# Mutating an antibody Fv against an Enterococcus rhodanese domain

The target was a rhodanese domain-containing protein from Enterococcus. The site consisted mostly of loops, including the C-terminal tail, with neighboring helices contributing.

Target sequence: MFESISTPDFETLYTNKELNVIDIRETNSYLQGHLAHSISLPVTVLPNMLQKLNKAKTYHIISYSGRRSEVIASFMATKGFHAVHVIGGIKQLSKDF

Starting Fv: VH: EVQLLESGGGLVQPGGSLRLSCAASGFTFSDYYMSWVRQAPGKGLEWVSSIRRDSSTTYYADSVKGRFTISRDNSKNTLYLQMNSLRAEDTAVYYCARLPGLWVTPNDDAGVWGQGTTVTVSS VL: QAVLTQPASLSASPGASASLTCTLRSGIDVGNYNIYWYQQKPGSPPQYLLRYHSDLDKQQGSGVPSRFSGSKDASANAGILLISGLQSEDEADYYCMIVQRNRAVFGGGTKLTVL

A model of the two together, with the target as the first chain:
């Protein structure tokens, strides 16, 4: 089972705690602007890279609007990961938090 | 032509106060997160404080929290640092800097520093 | 302890390479961070050199020679600045920096001597 977090709660957590953030957007979108503390694992790449991720860690999954990140967080949970879907995605995040 | 120019440094006694200013030009100041970084004589760089574009949130190093106040006036393209209860260990060159914030973009986020202004706290 | 640790000094010969390390404290994963590098010469402000997150997500500072490059050593939990083809003007202090929780965090700096 995966978890979800609202954008205001994510913004608070991100600034107060060490997080592992995965950005699942296409590489080109990531390169045009991304959270400083995040890594790029596009939807097309992420399933093949799961073996390199650490199941003891919590991963926050972000996409543009939150739709794809919900699907990916659910998928990661079926593989034994603690995945947290960021509701609303990049689109809803404040430009400055 | 991006420039940051600090002013307001000087000699001050322990317990005194001083206000630093940083005039910005060559970019849209109100679009940028702004910072103060200091360097004590013969020492490394120490981040001091940062402020959001709209002044909604400010951040401080533990060493200055409660004594220093960062502020900005976007209509004047100016960043400020009010320093109260000054101590000998606050003696440093103070740099105004446009440092990277929470978002990484392909442009220019990390490369703009002023020339610095010197603050000396001495009896 | 310190968030970022750099060796205090390093010496290398002209024409050789220097590998400057920036080690993150345990509990902070280098893989998650953009590592920013700055050069500072006496009497001058720091100058931005480059940022490295990954081979696909990096940036060279304006006018910075390609002989300056970044990388990471995941096993050492460290960012690396490589300076190849060392020149006398590369003698300077070098600082790494990360943005952590809306705060800029600098390493203690490495004095590079070119002999």
């Amino acid at each position: 089972m995966f978890e979800s977090i609202s954008t205001p709660d994510f913004e608070t957590l991100y600034t107060n705690k060490e997080l592992n953030v995965i950005d699942i957007r296409e590489t080109n979108s990531y390169l045009q602007g991304h959270l400083a503390h995040s890594i790029s694992l596009p939807v097309t790449v992420l399933p093949n890279m799961l073996q390199k991720l650490n199941k003891a860690k919590t991963y926050h999954i972000i996409s543009y609007s939150g739709r794809r990140s919900e699907v990916i967080a659910s998928f990661m949970a079926t593989k034994g990961f603690h995945a947290v879907h960021v509701i609303g995605g990049i689109k809803q995040l404040s430009k400055d938090f | 032509e991006v420039q940051l120019l600090e002013s307001g440094g000087g000699l001050v006694q322990p317990g005194g106060s001083l206000r630093l200013s940083c005039a910005a030009s060559g970019f849209t100041f109100s679009d940028y997160y702004m910072s103060w970084v200091r360097q004590a004589p013969g020492k490394g760089l120490e981040w001091v404080s940062s402020i959001r574009r709209d002044s909604s949130t400010t951040y401080y190093a533990d060493s200055v929290k409660g004594r220093f106040t960062i502020s900005r006036d976007n209509s004047k393209n100016t960043l400020y640092l009010q320093m109260n209860s000054l101590r000998a260990e606050d003696t440093a060159v103070y740099y105004c800097a446009r440092l990277p914030g929470l978002w990484v973009t392909p442009n220019d986020d990390a490369g703009v520093w002023g020339q610095g202004t010197t603050v000396t706290v001495s009896s | 302890q310190a968030v970022l640790t750099q060796p205090a000094s390093l010496s290398a010969s002209p024409g050789a390479s220097a590998s400057l390390t920036c080690t993150l404290r345990s509990g902070i994963d280098v893989g998650n961070y953009n590592i920013y590098w700055y050069q500072q010469k006496p009497g001058s402000p720091p100058q931005y050199l480059l940022r490295y997150h990954s081979d696909l997500d990096k940036q060279q500072g304006s006018g910075v020679p390609s002989r300056f490059s970044g990388s990471k050593d995941a096993s050492a939990n460290a960012g690396i600045l490589l300076i190849s083809g060392l020149q006398s003007e590369d003698e300077a202090d070098y600082y790494c920096m990360i943005v952590q929780r809306n705060r800029a965090v600098f390493g203690g700096g490495t004095k590079l001597t070119v002999l």

All structures and binding effects here were predicted, and none were measured. Numbering runs sequentially along each chain, without an antibody scheme. Binder residues are labelled heavy-chain or light-chain, and unlabelled ones belong to the target. The parent sequence means the best design at that point.

## CDR-H3 and the light-chain loops beside it

The first variant combined heavy-chain p.Leu102Gly with light-chain p.Asp57Met. The leucine had rested against Tyr14 and Phe97, while the aspartate touched Leu31 and hydrogen-bonded to His34. Placed in the parent sequence, the pair seemed unfavorable to predicted binding. Glycine kept a backbone bond to Ala36 and added one to Phe97, and methionine lay against Tyr30, Leu31 and His34. Losing the leucine's packing or the aspartate's hydrogen bond could explain the decline.

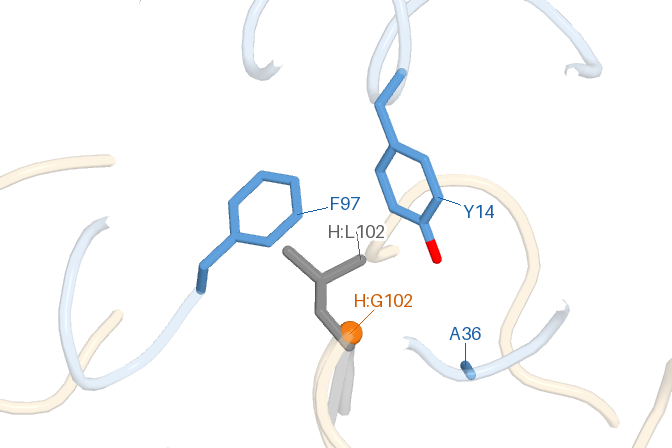
Heavy-chain p.Leu102Gly near Tyr14, Ala36 and Phe97, with the old side chain gray, the new residue orange and target residues blue. Throughout, dashed lines are the polar contacts of just the one model drawn; some don't hold up in repeat predictions, and the text doesn't count them.

Light-chain p.Asn32Arg and p.Asp57Tyr replaced that same aspartate and an asparagine that bonded to Asn20 and touched His37. For this variant, computed affinity declined sharply. The pose shifted, leaving tyrosine against His37 and arginine only grazing Lys17 and Glu18. The bulky ring may have fitted poorly beside His34, though neither mutation was tested alone.

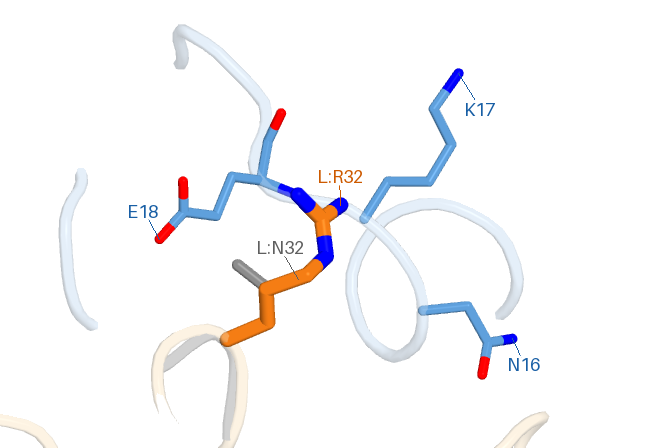
Light-chain p.Asn32Arg near Asn16, Lys17 and Glu18, with the old binder overlaid on the new pose.

Next came heavy-chain p.Trp103Val with light-chain p.Tyr33Arg. The tryptophan had nestled among His34, Leu35, Ile90, Leu93 and Lys95, and the tyrosine had bonded to Glu18 and touched His37. In silico, the pair lowered affinity greatly. No reliable pose emerged, so blaming the lost aromatic packing remained an inference.

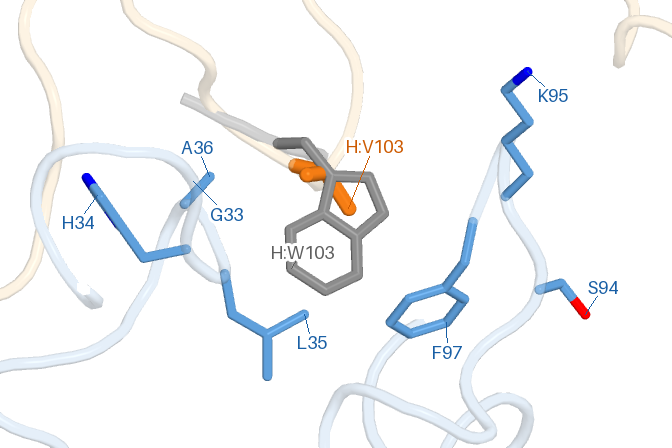
Heavy-chain p.Trp103Val with His34, Leu35, Lys95 and Phe97.

Heavy-chain p.Leu102Ile was then combined with light-chain p.Asn34Asp and p.Arg101Tyr. The leucine had contacted Tyr14 and Phe97, the asparagine the Ala36 backbone, and the arginine Thr15 through Lys17. Compared with the parent sequence, the set was predicted to enhance affinity, and it was carried forward. Isoleucine also reached Leu35, and tyrosine kept the arginine's packing while bonding to the Glu18 backbone. Aspartate made only glancing contact. The added contacts, or less positive charge beside Lys17, may have helped.

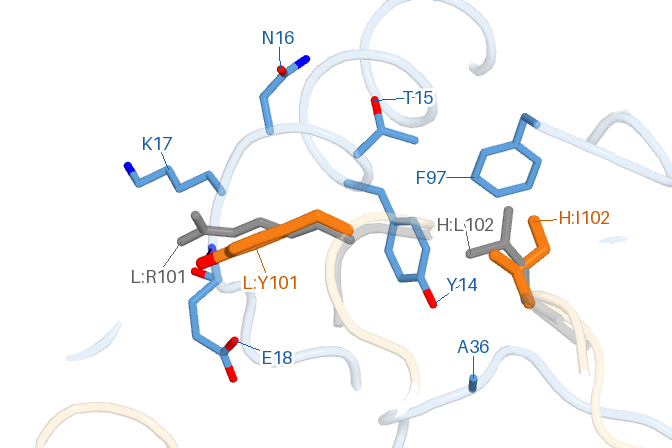
Heavy-chain p.Leu102Ile and light-chain p.Arg101Tyr with Tyr14 through Glu18, Ala36 and Phe97.

Heavy-chain p.Gly101Ser and light-chain p.Tyr101Asn changed a glycine that skimmed Ala36 and the new tyrosine along Thr15 through Glu18. In the parent sequence, they appeared unfavorable to modelled binding. Serine found no lasting partner, and asparagine merely brushed the target, probably being too small to cover that stretch.

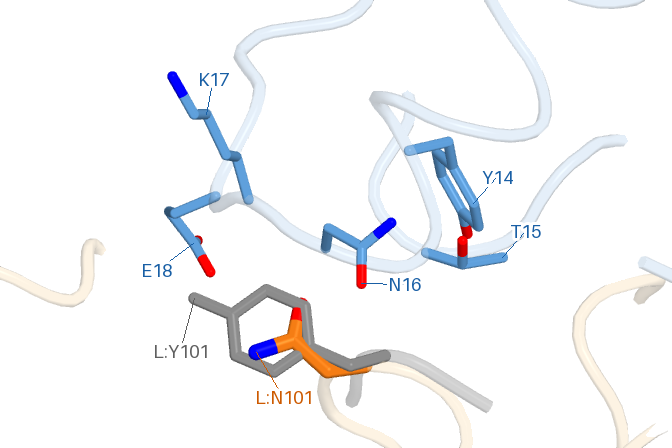
Light-chain p.Tyr101Asn beside Tyr14 through Glu18.

## The CDR-H3 tip, facing His34 and Ile90

Heavy-chain p.Ile102Phe and p.Trp103Tyr altered adjacent residues. The isoleucine had touched Tyr14, Leu35 and Phe97, while the tryptophan spanned His34 and Ile90 and bonded to the Ser94 and Lys95 backbones. For this variant, predicted affinity declined. Both new rings missed Leu35, and tyrosine bonded to the Gly33 backbone instead, suggesting an incomplete substitute for the indole.

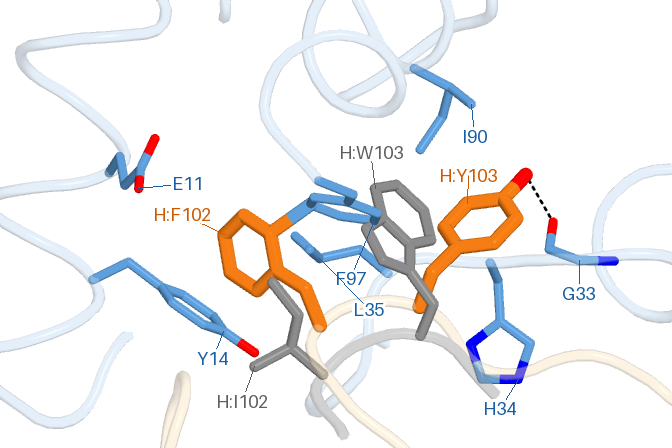
Heavy-chain p.Trp103Tyr and p.Ile102Phe with Tyr14, Gly33, His34, Ile90 and Phe97.

Heavy-chain p.Trp103Ala and p.Val104Leu replaced that tryptophan and a valine that sat against His34 and Ala36, pairing backbones with His34. In silico, affinity fell steeply. The complex could not be placed with confidence, leaving no contacts to interpret, but a methyl group would plausibly leave most of the indole's space empty.

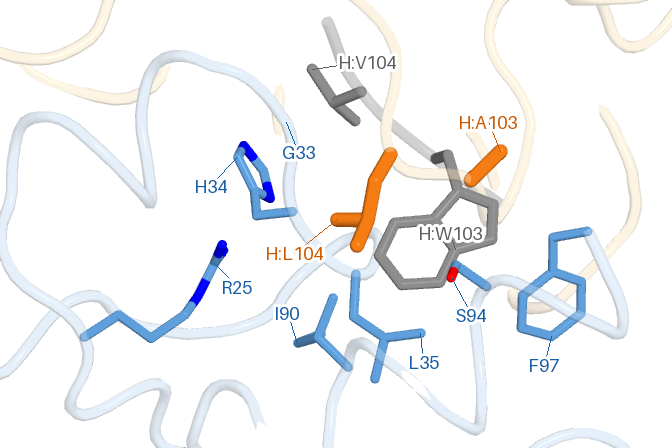
Heavy-chain p.Trp103Ala and p.Val104Leu with His34, Leu35, Ile90 and Phe97.

Heavy-chain p.Trp103Phe came with light-chain p.Asn32Gly, changing the same tryptophan and an asparagine resting on His37. Relative to the parent sequence, they were predicted to reduce affinity greatly. Phenylalanine still reached His34 and Ile90 but could not donate a hydrogen bond to the tail, and glycine scarcely met His37. Either loss may have mattered.

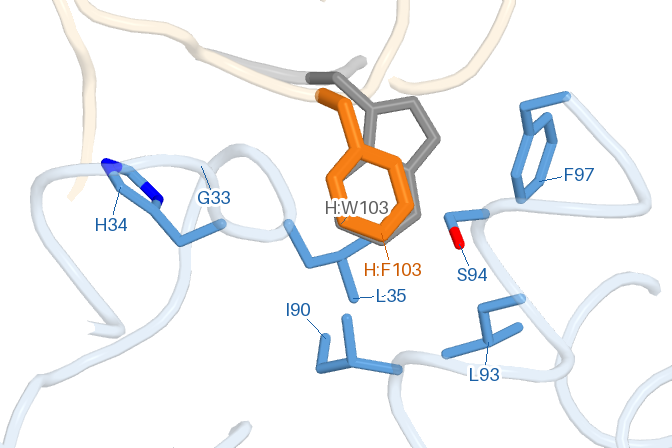
Heavy-chain p.Trp103Phe among His34, Leu35, Ile90, Leu93 and Phe97.

Another variant joined heavy-chain p.Trp103Phe and p.Val104Ile, both at residues contacting His34, to light-chain p.Tyr101Gly, at the ring covering Thr15 through Lys17. This combination seemed strongly unfavorable to predicted binding. Isoleucine preserved the valine's contacts, whereas phenylalanine lost the bonds to the tail and glycine hardly reached the target, making those two the likelier causes.

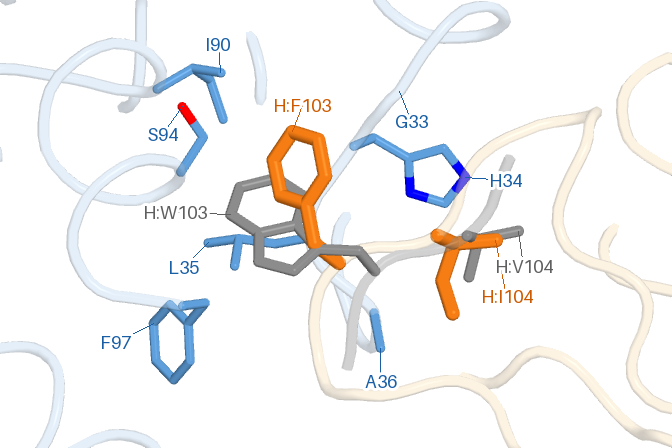
Heavy-chain p.Trp103Phe and p.Val104Ile with Gly33 through Ala36, Ile90 and Ser94.

## The target's tail and the loop around Ala36

Heavy-chain p.Tyr33Trp, p.Arg52Lys and p.Gly101Asp came together. The tyrosine had grazed Asp96, the arginine had bonded to the Asp96 and Phe97 backbones, and the glycine had skimmed Ala36. Computed affinity held about steady, so the parent sequence stayed. Tryptophan gained a hydrogen bond to Asp96, lysine lost the one to Phe97, and aspartate found no stable contact. Heavy-chain Asp54 also came near the like-charged Asp96, so gains and losses may have cancelled.

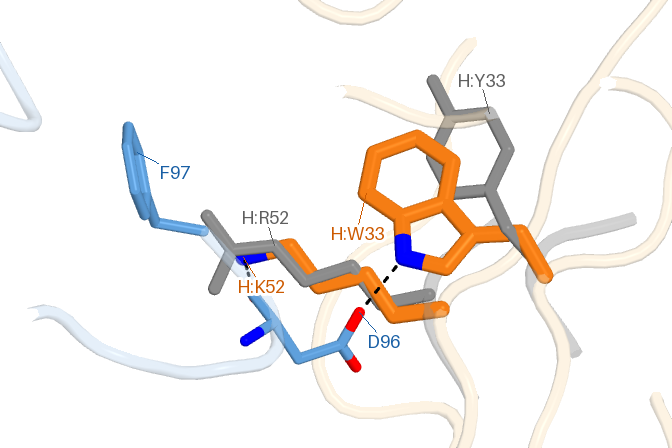
Heavy-chain p.Arg52Lys and p.Tyr33Trp beside Asp96 and Phe97.

Heavy-chain p.Ile102Leu and light-chain p.Asn32Arg replaced the isoleucine against Tyr14, Leu35 and Phe97 and the asparagine against His37. In silico, they raised affinity, and this variant became the parent sequence. The restored leucine touched Tyr14, Thr15 and Phe97 and paired backbones with Ala36 and Phe97. Arginine bonded to Asn20 and the Leu19 and His37 backbones, a network that probably suited its long reach and multiple donors. Its earlier poor showing may therefore have reflected the accompanying light-chain p.Asp57Tyr or the different background.

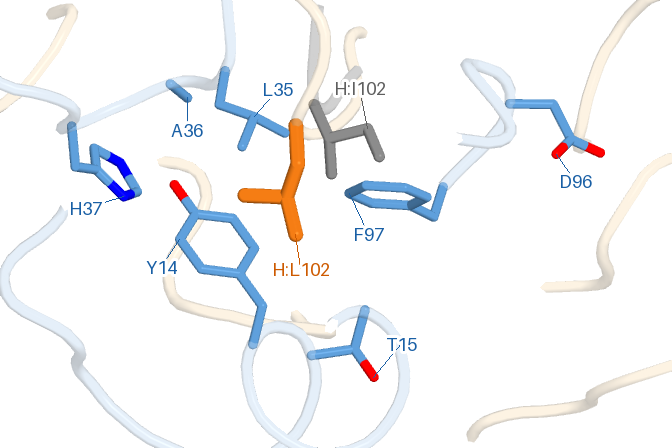
Heavy-chain p.Ile102Leu with Tyr14, Thr15, Ala36 and Phe97.

Heavy-chain p.Leu102Phe and p.Trp103Asn changed that leucine and the tryptophan, which now lay against Gly33 through Leu35, Ile90 and Lys95. Compared with the parent sequence, they were predicted to reduce affinity severely. Phenylalanine retained the leucine's packing partners but lost the Phe97 backbone bond. Asparagine made only faint contact, presumably being too small and polar for this partly hydrophobic surface.

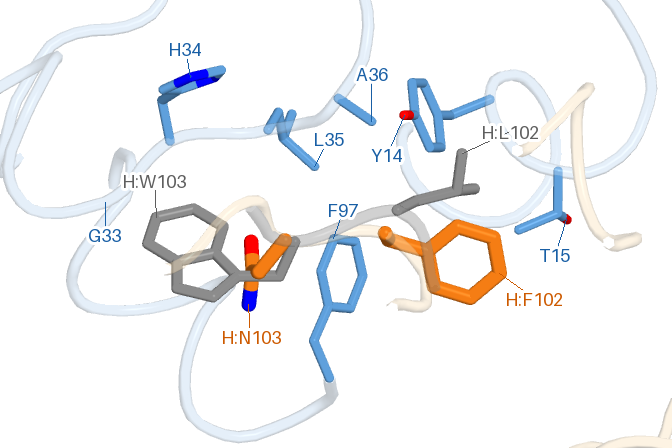
Heavy-chain p.Leu102Phe and p.Trp103Asn with Tyr14, His34, Leu35 and Phe97.

## CDR-L3 and the contacts around His34

Light-chain p.Asp57Gly, p.Tyr101Ser and p.Asn102Leu replaced the aspartate bonded to His34, the tyrosine along Thr15 through Lys17, and an asparagine bonded to the Thr15 backbone. Together they appeared highly unfavorable to modelled binding. Glycine and serine kept only marginal contacts, and leucine touched Thr15 without hydrogen bonding. The cost was probably shared among these losses.

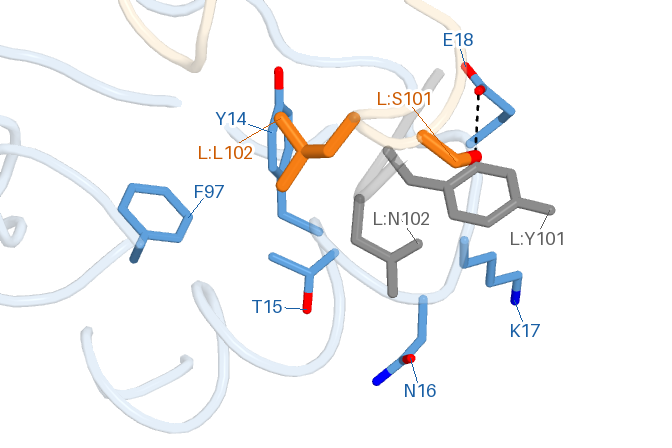
Light-chain p.Tyr101Ser and p.Asn102Leu with Tyr14 through Glu18 and Phe97.

Heavy-chain p.Val104Ile and light-chain p.Gln100Leu changed the valine on His34 and Ala36 and a glutamine that just reached Glu18. For this variant, predicted affinity improved, and both mutations were kept. Isoleucine had the same partners as valine and leucine had no steady ones, so their own contacts did not explain the gain. It may have been indirect, since light-chain Arg32 gained a salt bridge to Glu18 and light-chain Asn102 a hydrogen bond to Asn16.

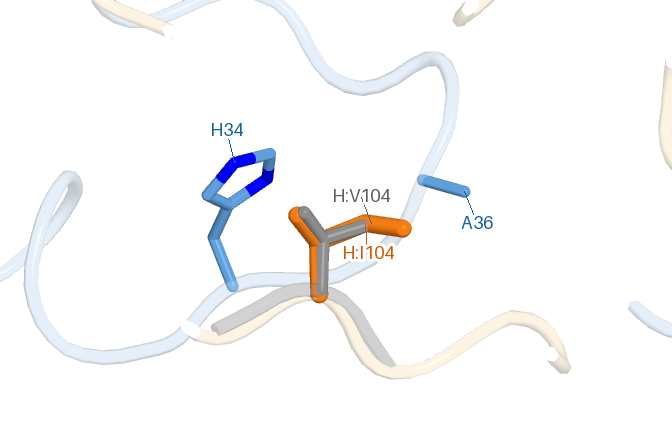
Heavy-chain p.Val104Ile beside His34 and Ala36.

Heavy-chain p.Trp103Phe was paired with light-chain p.Tyr101Ser. The tryptophan had spanned Gly33 through Leu35, Ile90 and Lys95, and the tyrosine Asn16 through Glu18. In silico, the pair lowered affinity sharply. Phenylalanine lost Leu35 and Lys95, and the Glu18 salt bridge disappeared. Serine hydrogen-bonded to Glu18 and the Tyr14 backbone, which apparently could not compensate.

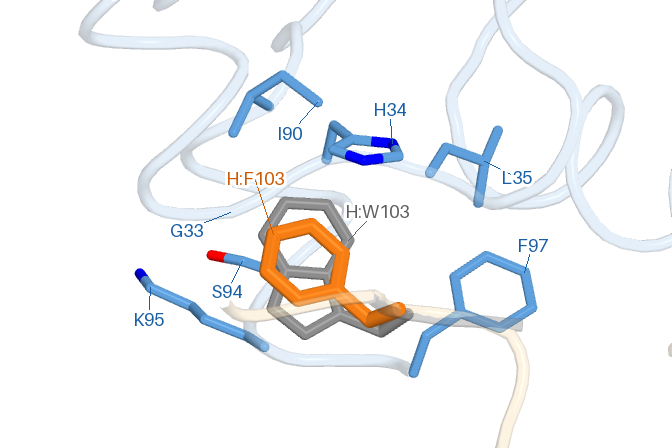
Heavy-chain p.Trp103Phe with His34, Leu35, Ile90, Lys95 and Phe97.

Heavy-chain p.Trp103Phe and p.Ile104Val changed the same tryptophan and the isoleucine on His34 and Ala36. Against the parent sequence, they were predicted to reduce affinity greatly. Valine kept the isoleucine's contacts, but phenylalanine lost Lys95, and heavy-chain Arg53 let go of Asp96. Because valine had served in earlier parent sequences, the smaller ring was the likelier main cause.

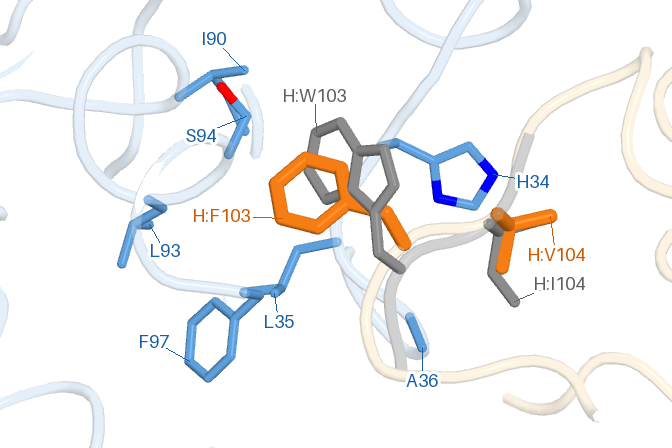
Heavy-chain p.Trp103Phe and p.Ile104Val with His34 through Ala36, Ile90 and Ser94.

## The interface as a whole

The best design carried heavy-chain p.Val104Ile and light-chain p.Asn32Arg, p.Asn34Asp, p.Gln100Leu and p.Arg101Tyr. Its predicted binding was far better than that of the starting Fv, and its interface was modelled with confidence.

Final Fv: VH: EVQLLESGGGLVQPGGSLRLSCAASGFTFSDYYMSWVRQAPGKGLEWVSSIRRDSSTTYYADSVKGRFTISRDNSKNTLYLQMNSLRAEDTAVYYCARLPGLWITPNDDAGVWGQGTTVTVSS VL: QAVLTQPASLSASPGASASLTCTLRSGIDVGRYDIYWYQQKPGSPPQYLLRYHSDLDKQQGSGVPSRFSGSKDASANAGILLISGLQSEDEADYYCMIVLYNRAVFGGGTKLTVL

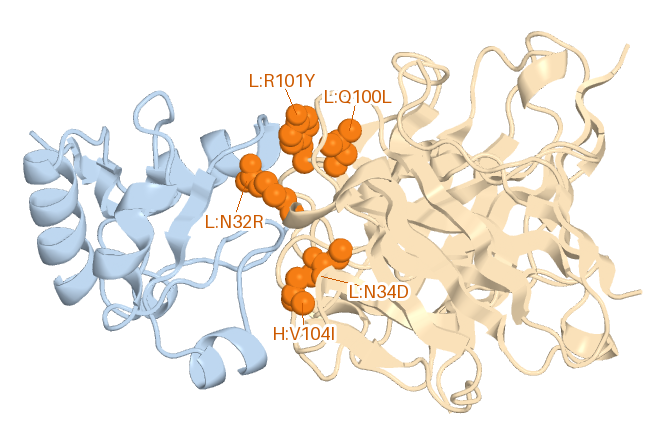
The final complex, with the target pale blue, the binder pale orange and side chains differing from the start as orange spheres.

Because mutations always came in groups, preferences at single positions remained inferences. Most consistently, the predictions favored a CDR-H3 that paired backbones with His34 and Ala36 while presenting hydrophobic side chains: leucine or isoleucine at heavy-chain 102 against Tyr14 and Phe97, tryptophan at heavy-chain 103 between Leu35, Ile90 and Lys95, and a beta-branched residue, isoleucine in the best design, at heavy-chain 104.

Around that core, they favored light-chain Tyr101 along Asn16 through Glu18, light-chain Arg32 reaching Glu18 and Asn20, and hydrogen bonding from light-chain Asp57 to His34 and light-chain Asn102 to Thr15. Heavy-chain Arg52 and heavy-chain Arg53 held the acidic tail at Asp96. The predictions argued against shrinking light-chain Tyr101, giving up light-chain Asp57, or putting glycine or phenylalanine at heavy-chain 102. Above all, they disfavored every variant that replaced heavy-chain Trp103, even with another aromatic residue.